Substitutions in a nanobody against a bacterial nucleotidyltransferase domain protein

The target is a bacterial nucleotidyltransferase domain protein: MIFINTYMRLKSNKEISRLIKQHITLFENFNYVYLFGSLLDVNKVPNDIDILLIYSERSDNIIHDLNFICSILEKECGLPVDFTVLSIEEERETNFLTRISSSYLKLK

The starting nanobody, numbered sequentially along its chain, is: QLQLQESGPGLVKPSETLSLTCTVSGGSDFDGYLQWGWIRQPPGKGLEWIGHINFRLRTKYNPSLENRVTISVDTSKNQFSLKLSSVTAADTAVYYCARVLNKDGIVGHRGQGTLVTVSS

Modelled complex:
């Protein structure tokens, strides 16, 4: 049995980061964008792309934007995309960045 | 301020379905689907994750419960719900609804909790 669909499109974490940055204008309504999770661990084969999105003012189009970004990135990267979406206030209250502390990459 | 309020019957008979609703209010508008979930605490025990639902309406459930649990969202009412079928006394717990931050079920805000007792 051959695992063709997902693994033929797998790219290194640097390639995935560059692909996301090529589409950074799709994230215009988010103030900060971070990549985190297993993709950044050189000892793991990633099973998804974890993206943290932080906004100061929530866009009326947020669900549409998230769906659109997911469709583009999943097609180009060959992995499912999982968003964590927080307001600035929610991030401060939860300390989410601290809780993922060991590895993240700021993209915006 | 984001606020979550559980509602539903506090007493459920064995073999029936436990049904709870969470109403989300305050803060920014409820845009339906970021990520919302349910946790519970049986008497004298720790917190147990039940499951959550994301903005694409995809669910992830605790494997020990997945055959009996359904989480759904009603954006028109700013509500999401829990249905747990075929309950037994082991399902007696305080149930909390919660804002879930990521796919791994990290909890942000949660409600005050509601006790559901399963008893004949």
């Amino acid at each position: 049995m051959i695992f063709i669909n997902t693994y033929m499109r797998l790219k290194s974490n640097k390639e995935i980061s560059r692909l996301i940055k090529q589409h950074i204008t799709l994230f215009e309504n988010f103030n900060y964008v971070y990549l985190f999770g297993s993709l950044l661990d050189v000892n793991k084969v990633p099973n998804d792309i974890d993206i943290l999105l932080i906004y100061s003012e929530r866009s009326d189009n947020i669900i549409h934007d998230l769906n659109f970004i997911c469709s583009i990135l999943e097609k180009e990267c060959g992995l499912p995309v999982d968003f964590t979406v927080l307001s600035i206030e929610e991030e401060r209250e939860t300390n989410f960045l601290t809780r993922i502390s060991s590895s993240y990459l700021k993209l915006k | 301020q984001l606020q979550l309020q559980e509602s539903g019957p506090g007493l459920v008979k064995p073999s029936e379905t436990l049904s709870l609703t969470c109403t989300v209010s305050g803060g920014s508008d409820f845009d339906g689907y970021l990520q919302w979930g349910w946790i519970r605490q049986p008497p004298g025990k720790g917190l147990e994750w039940i499951g959550h639902i994301n903005f694409r309406l995809r669910t992830k459930y605790n494997p020990s419960l997945e055959n009996r649990v359904t989480i759904s969202v009603d954006t028109s009412k700013n509500q999401f719900s829990l249905k747990l079928s075929s309950v037994t006394a082991a399902d007696t717990a305080v149930y909390y609804c919660a804002r879930v931050l990521n796919k791994d079920g990290i909890v942000g805000h949660r409600g005050q909790g509601t006790l559901v007792t399963v008893s004949s």

All structures here, and the effects of every sequence change, are computed rather than measured.

1. The first substitution is S28E in CDR1, where the binder's Ser28 rests against target Arg58. Incorporating it is predicted to leave affinity about the same. Glu28 adds a salt bridge to that arginine, but the binder's Asp31 loses contact with it, so one interaction may simply replace another. The starting design remains the running best.

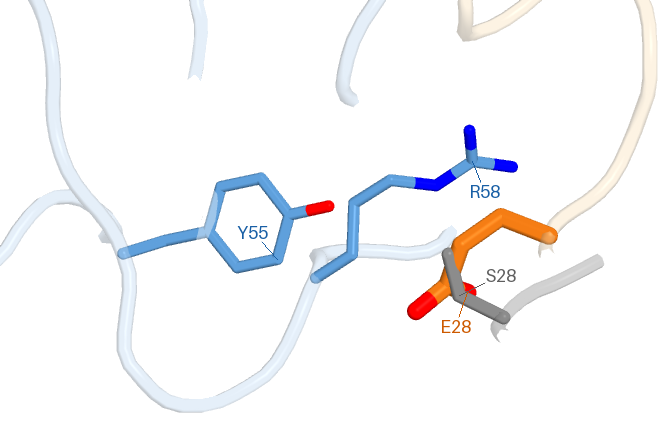
S28E is shown with the old side chain in gray, the new one in orange, and target Tyr55 and Arg58 in blue. In every panel, a dashed line is a polar contact in that particular model; the text counts only contacts that most of the models share.

2. F55S removes a CDR2 ring that lies against target Leu66, Asn67 and Phe83. If it is introduced, binding is expected to hold steady. Ser55 makes no lasting contact, but the binder's Tyr33 now meets target Leu66 and Asn67, which may compensate. Phe55 stays.

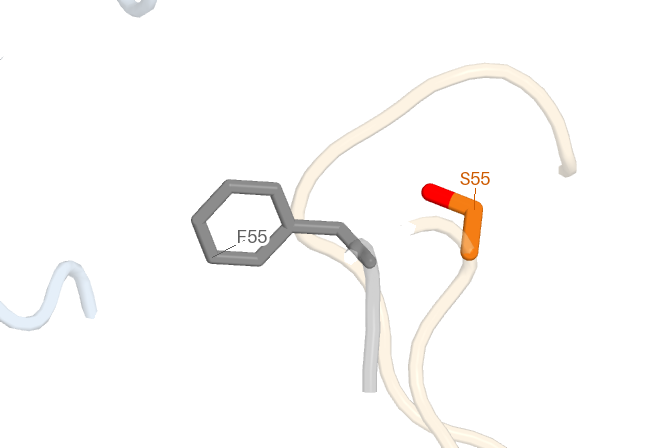
F55S is shown with the old binder laid onto the new pose.

3. S28T adds a methyl group to the serine beside target Arg58. The modelled interface is plausibly as stable as before. Thr28 has no steady partner, and since neither losing this contact nor adding a salt bridge matters much, the position seems to contribute little. Ser28 is retained.

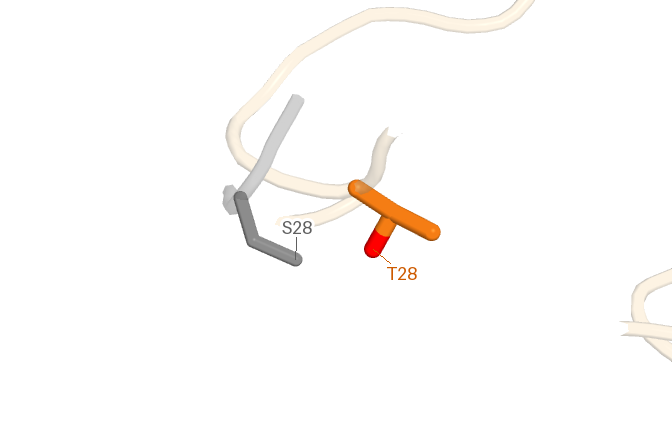
S28T is shown with the old binder superimposed on the new pose.

4. R99P replaces the binder's Arg99 in CDR3, which hydrogen-bonds to the backbone of target Val85 and forms a salt bridge with target Glu90. By the prediction, it likely diminishes binding, and it is dropped. The variant cannot be placed reliably on the target, so its contacts are unknown. Proline can supply neither side-chain interaction and may also distort the loop.

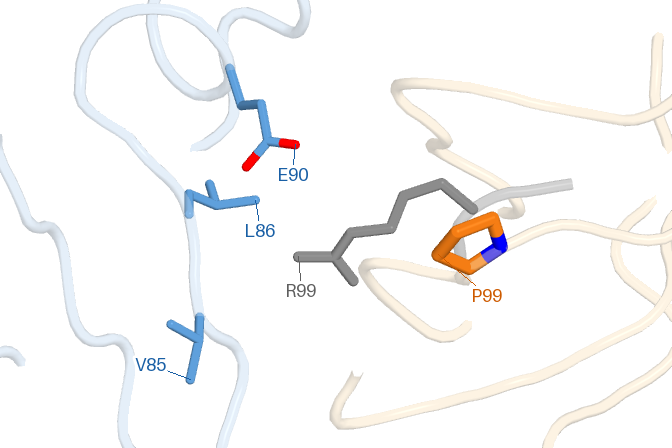
R99P is shown with target Val85, Leu86 and Glu90.

5. K103N neutralizes a CDR3 lysine that pairs with target Asp48 and Asp50 and leans on target Asp82. The computed result for binding is parity with the running best, so Lys103 stays. Asn103 gives up the salt bridges but still touches target Asp82, adding a hydrogen bond from its own backbone. New contacts from the binder's Ile106 and Val107 may help balance the loss.

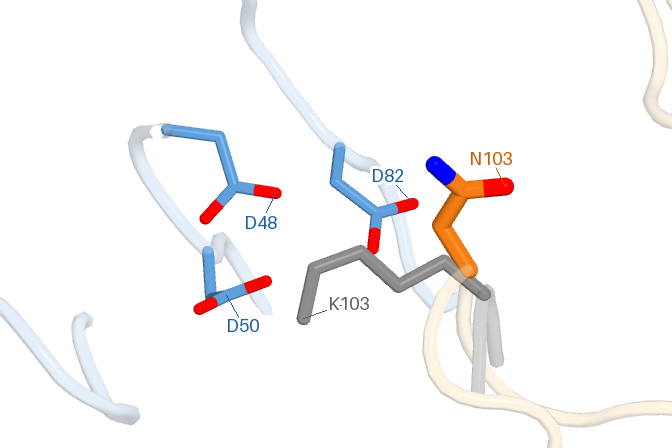
K103N is shown with target Asp48, Asp50 and Asp82.

6. H109R changes a CDR3 histidine that hydrogen-bonds to target Glu93. If it is introduced, the predicted verdict for binding is no real change. Arg109 forms a salt bridge with the same glutamate, perhaps offset by the loss of hydrogen bonds to target Phe83 and Thr84. The substitution is not kept.

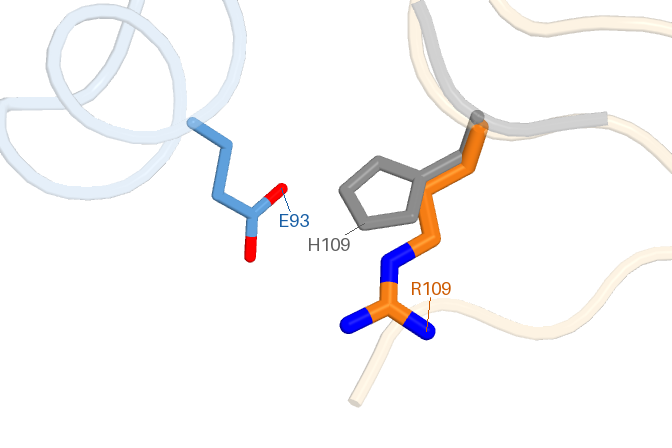
H109R is shown beside target Glu93.

7. D104R reverses the charge of a CDR3 residue with no steady target partner. Incorporating it is not expected to alter affinity appreciably. Arg104 finds no partner either, which probably explains why charge matters so little here in this pose. Asp104 remains.

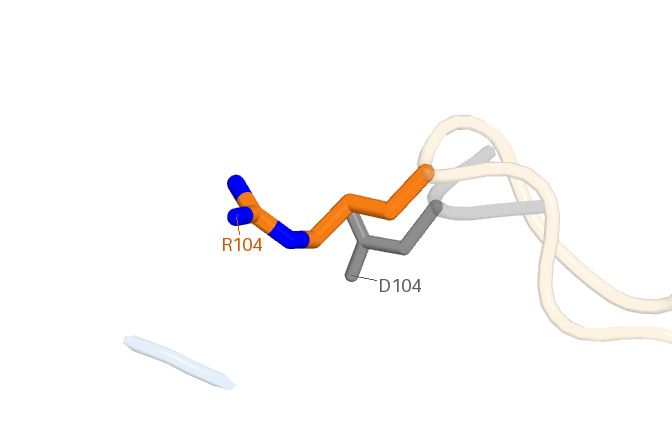
The D104R site is shown in close-up.

8. Q35Y replaces a CDR1 glutamine that hydrogen-bonds to the backbone of target Phe83. With it in the binder, predicted binding stays about the same. Tyr35 bonds to the same backbone, and gains and losses elsewhere appear to cancel. The running best is unchanged.

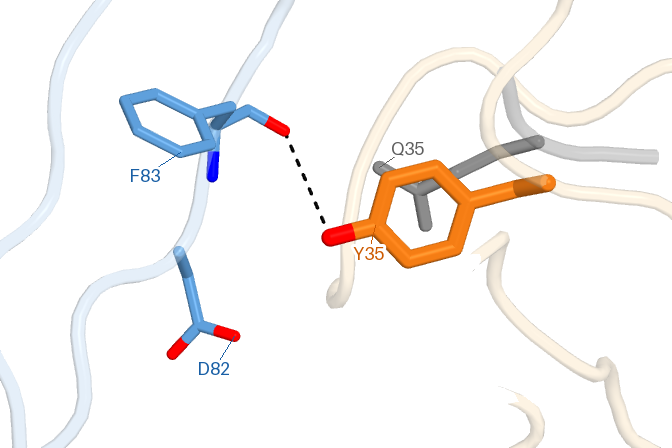
Q35Y is shown with target Asp82 and Phe83.

9. R56S shortens a CDR2 arginine that lies against target Cys70 and pairs with target Glu74. The computed interface is plausibly no more or less stable, and Arg56 stays. Ser56 hydrogen-bonds to target Asn67 instead, so the salt bridge looks replaceable.

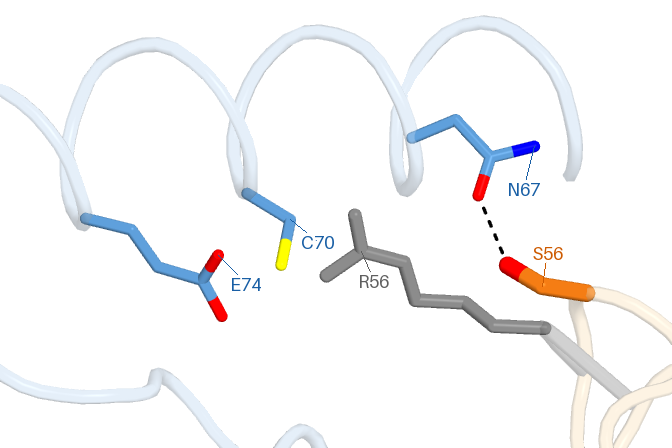
R56S is shown with target Asn67, Cys70 and Glu74.

10. Q35W puts a bulky indole in place of the glutamine bonded to the backbone of target Phe83. From the prediction, it likely has little effect on binding, and it is not carried forward. Trp35 makes no steady contact and the binder's Phe55 loses its packing. As with F55S, the binder's Tyr33 takes up target Leu66 and Asn67, possibly covering the loss.

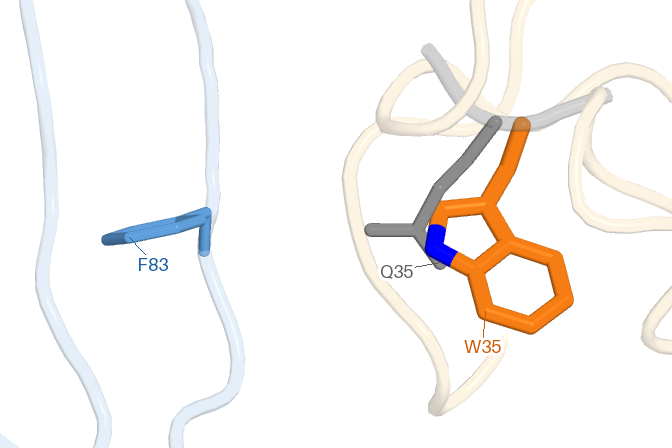
Q35W is shown with target Phe83.

11. L101F enlarges a CDR3 leucine that sits against target Leu86, Thr94 and Phe96 while its backbone hydrogen-bonds to target Thr84. The predicted result for binding is a gain, and this variant becomes the running best. Phe101 keeps those contacts and also reaches target Glu90, suggesting that a ring fills this largely nonpolar site better. The pose shifts as well: several CDR1 contacts go, while the binder's Lys60 forms salt bridges with target Asp48 and Asp82, and its Ile106 meets target Phe96. Some of the benefit may come from that rearrangement.

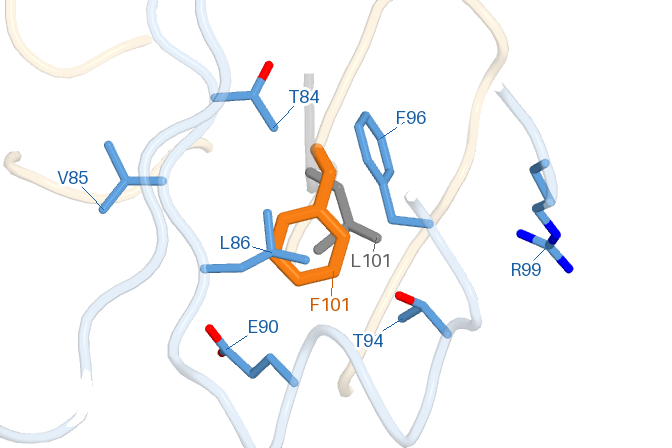
L101F is shown with target residues including Thr84, Leu86, Glu90, Thr94 and Phe96.

12. K103S trims the binder's Lys103, which has no steady target contact in the shifted pose. If it is introduced, the computed verdict for binding is improvement, and it joins L101F in the running best. Ser103 has no partner either, so the contacts do not explain the gain. Possibly a second positive charge is unhelpful near the acidic patch that the binder's Lys60 now occupies.

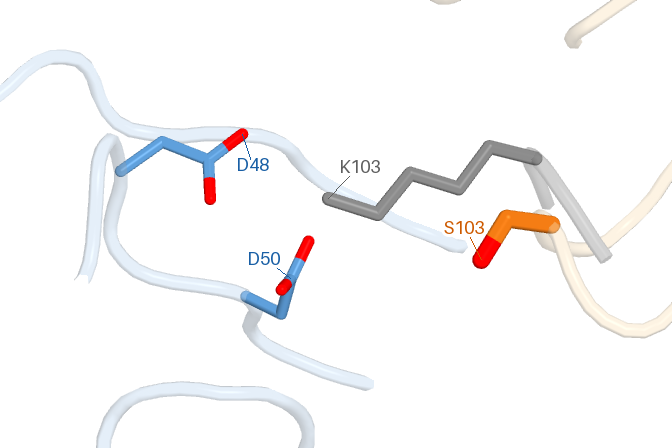
K103S is shown with target Asp48 and Asp50.

13. G32N gives a side chain to a CDR1 glycine that only grazes target Ile63. Incorporating it is predicted to boost affinity, and it is carried forward. Asn32 itself holds no steady contact, but the binder's Phe30 now settles against target Arg58, Ile62 and Ile63. The effect is probably indirect, with the less flexible residue favoring a loop shape that presents the ring.

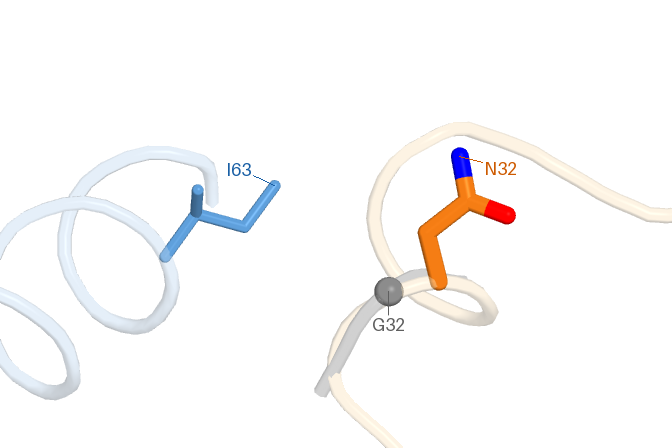
G32N is shown with target Ile63.

14. D29V swaps a CDR1 aspartate that just brushes target Ile63 for a branched, nonpolar residue. If it is introduced, binding is expected to weaken, so Asp29 stays. Val29 finds no partner, and the binder's Phe30 comes away from target Arg58 and Ile62. The binder's Tyr33 gains packing on target Tyr55, Ile62 and Val85, but this apparently does not make up for the disturbed loop.

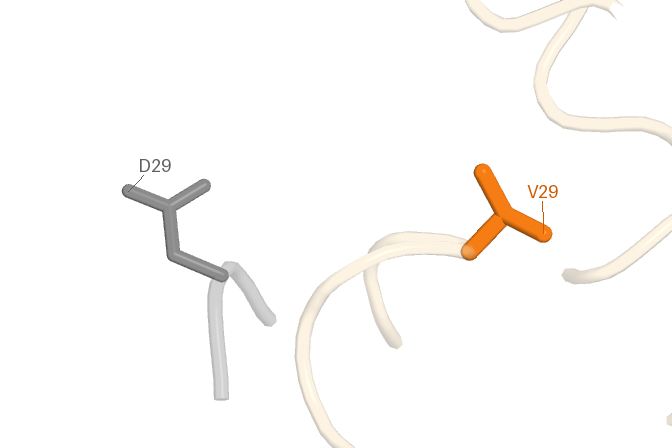
D29V is shown with the old binder overlaid on the new pose.

15. K60S removes the CDR2 lysine that by now forms salt bridges with target Asp48, Asp50 and Asp82. The modelled interface is plausibly far less stable, and Lys60 is retained. Ser60 makes no lasting contact, and the binder's Asp104 and Ile106 lose hold of target Ser101 and Ile100, respectively. A short, neutral side chain presumably leaves the clustered carboxylates without a key countercharge, loosening CDR3 in turn.

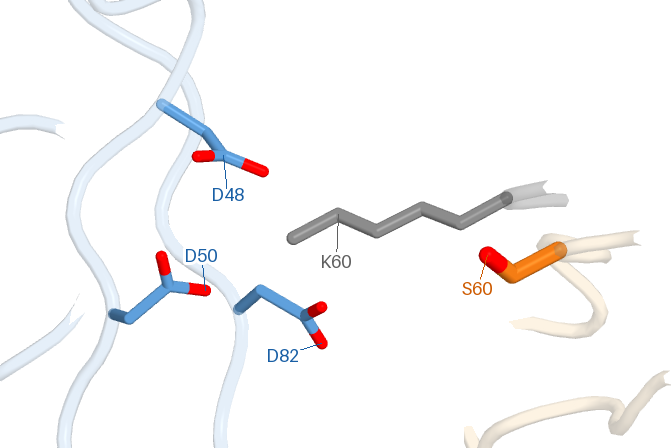
K60S is shown with target Asp48, Asp50 and Asp82.

16. N102S shrinks a CDR3 asparagine that rests on target Phe96. According to the prediction, it likely leaves binding much as it is. Ser102 touches the same ring, so either small polar residue seems adequate, and Asn102 stays.

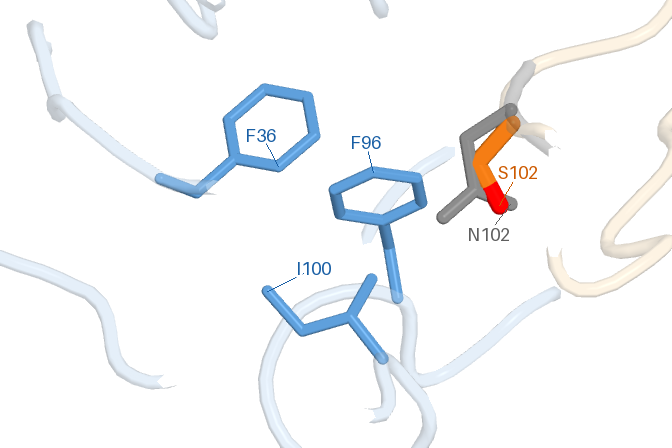
N102S is shown with target Phe36, Phe96 and Ile100.

The best design overall carries L101F, K103S and G32N: QLQLQESGPGLVKPSETLSLTCTVSGGSDFDNYLQWGWIRQPPGKGLEWIGHINFRLRTKYNPSLENRVTISVDTSKNQFSLKLSSVTAADTAVYYCARVFNSDGIVGHRGQGTLVTVSS

It is predicted to bind far better than the starting nanobody, although its modelled interface is only moderately certain.

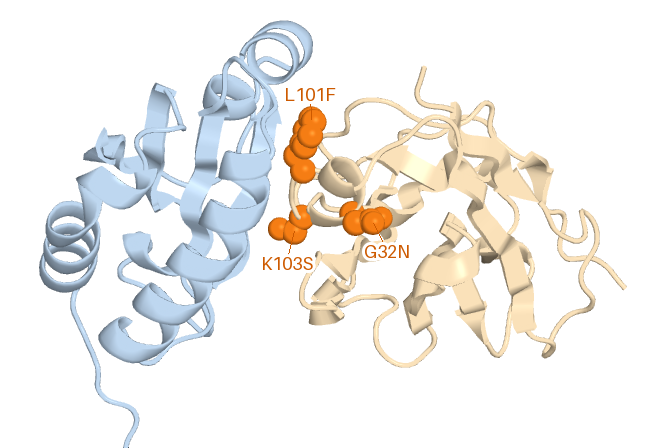
The final complex is shown with the target in pale blue, the binder in pale orange, and the side chains changed by G32N, L101F and K103S as orange spheres.

For this target, the predictions most clearly favor a long, positively charged side chain at binder position 60, facing the acidic cluster of target Asp48, Asp50 and Asp82. They also favor an aromatic ring at binder position 101, against target Leu86, Glu90, Thr94 and Phe96, with the binder's Ile106 extending that nonpolar contact. The binder's Arg99 is worth keeping for its bonds to target Val85 and Glu90, though proline is the only replacement tried. In CDR1, the favored arrangement lays Phe30 against target Tyr55, Arg58, Ile62 and Ile63.

Residues without a steady contact matter too: asparagine is preferred to glycine at binder position 32, and serine to lysine at 103 in the shifted pose. Binder positions 28, 35, 55, 56, 104 and 109 tolerate the substitutions tried in the starting design, as 102 does in the final one, and a new salt bridge at 28 or 109 brings no predicted gain. The changes to avoid are proline at binder position 99, valine at 29 and, above all, removing the lysine at 60.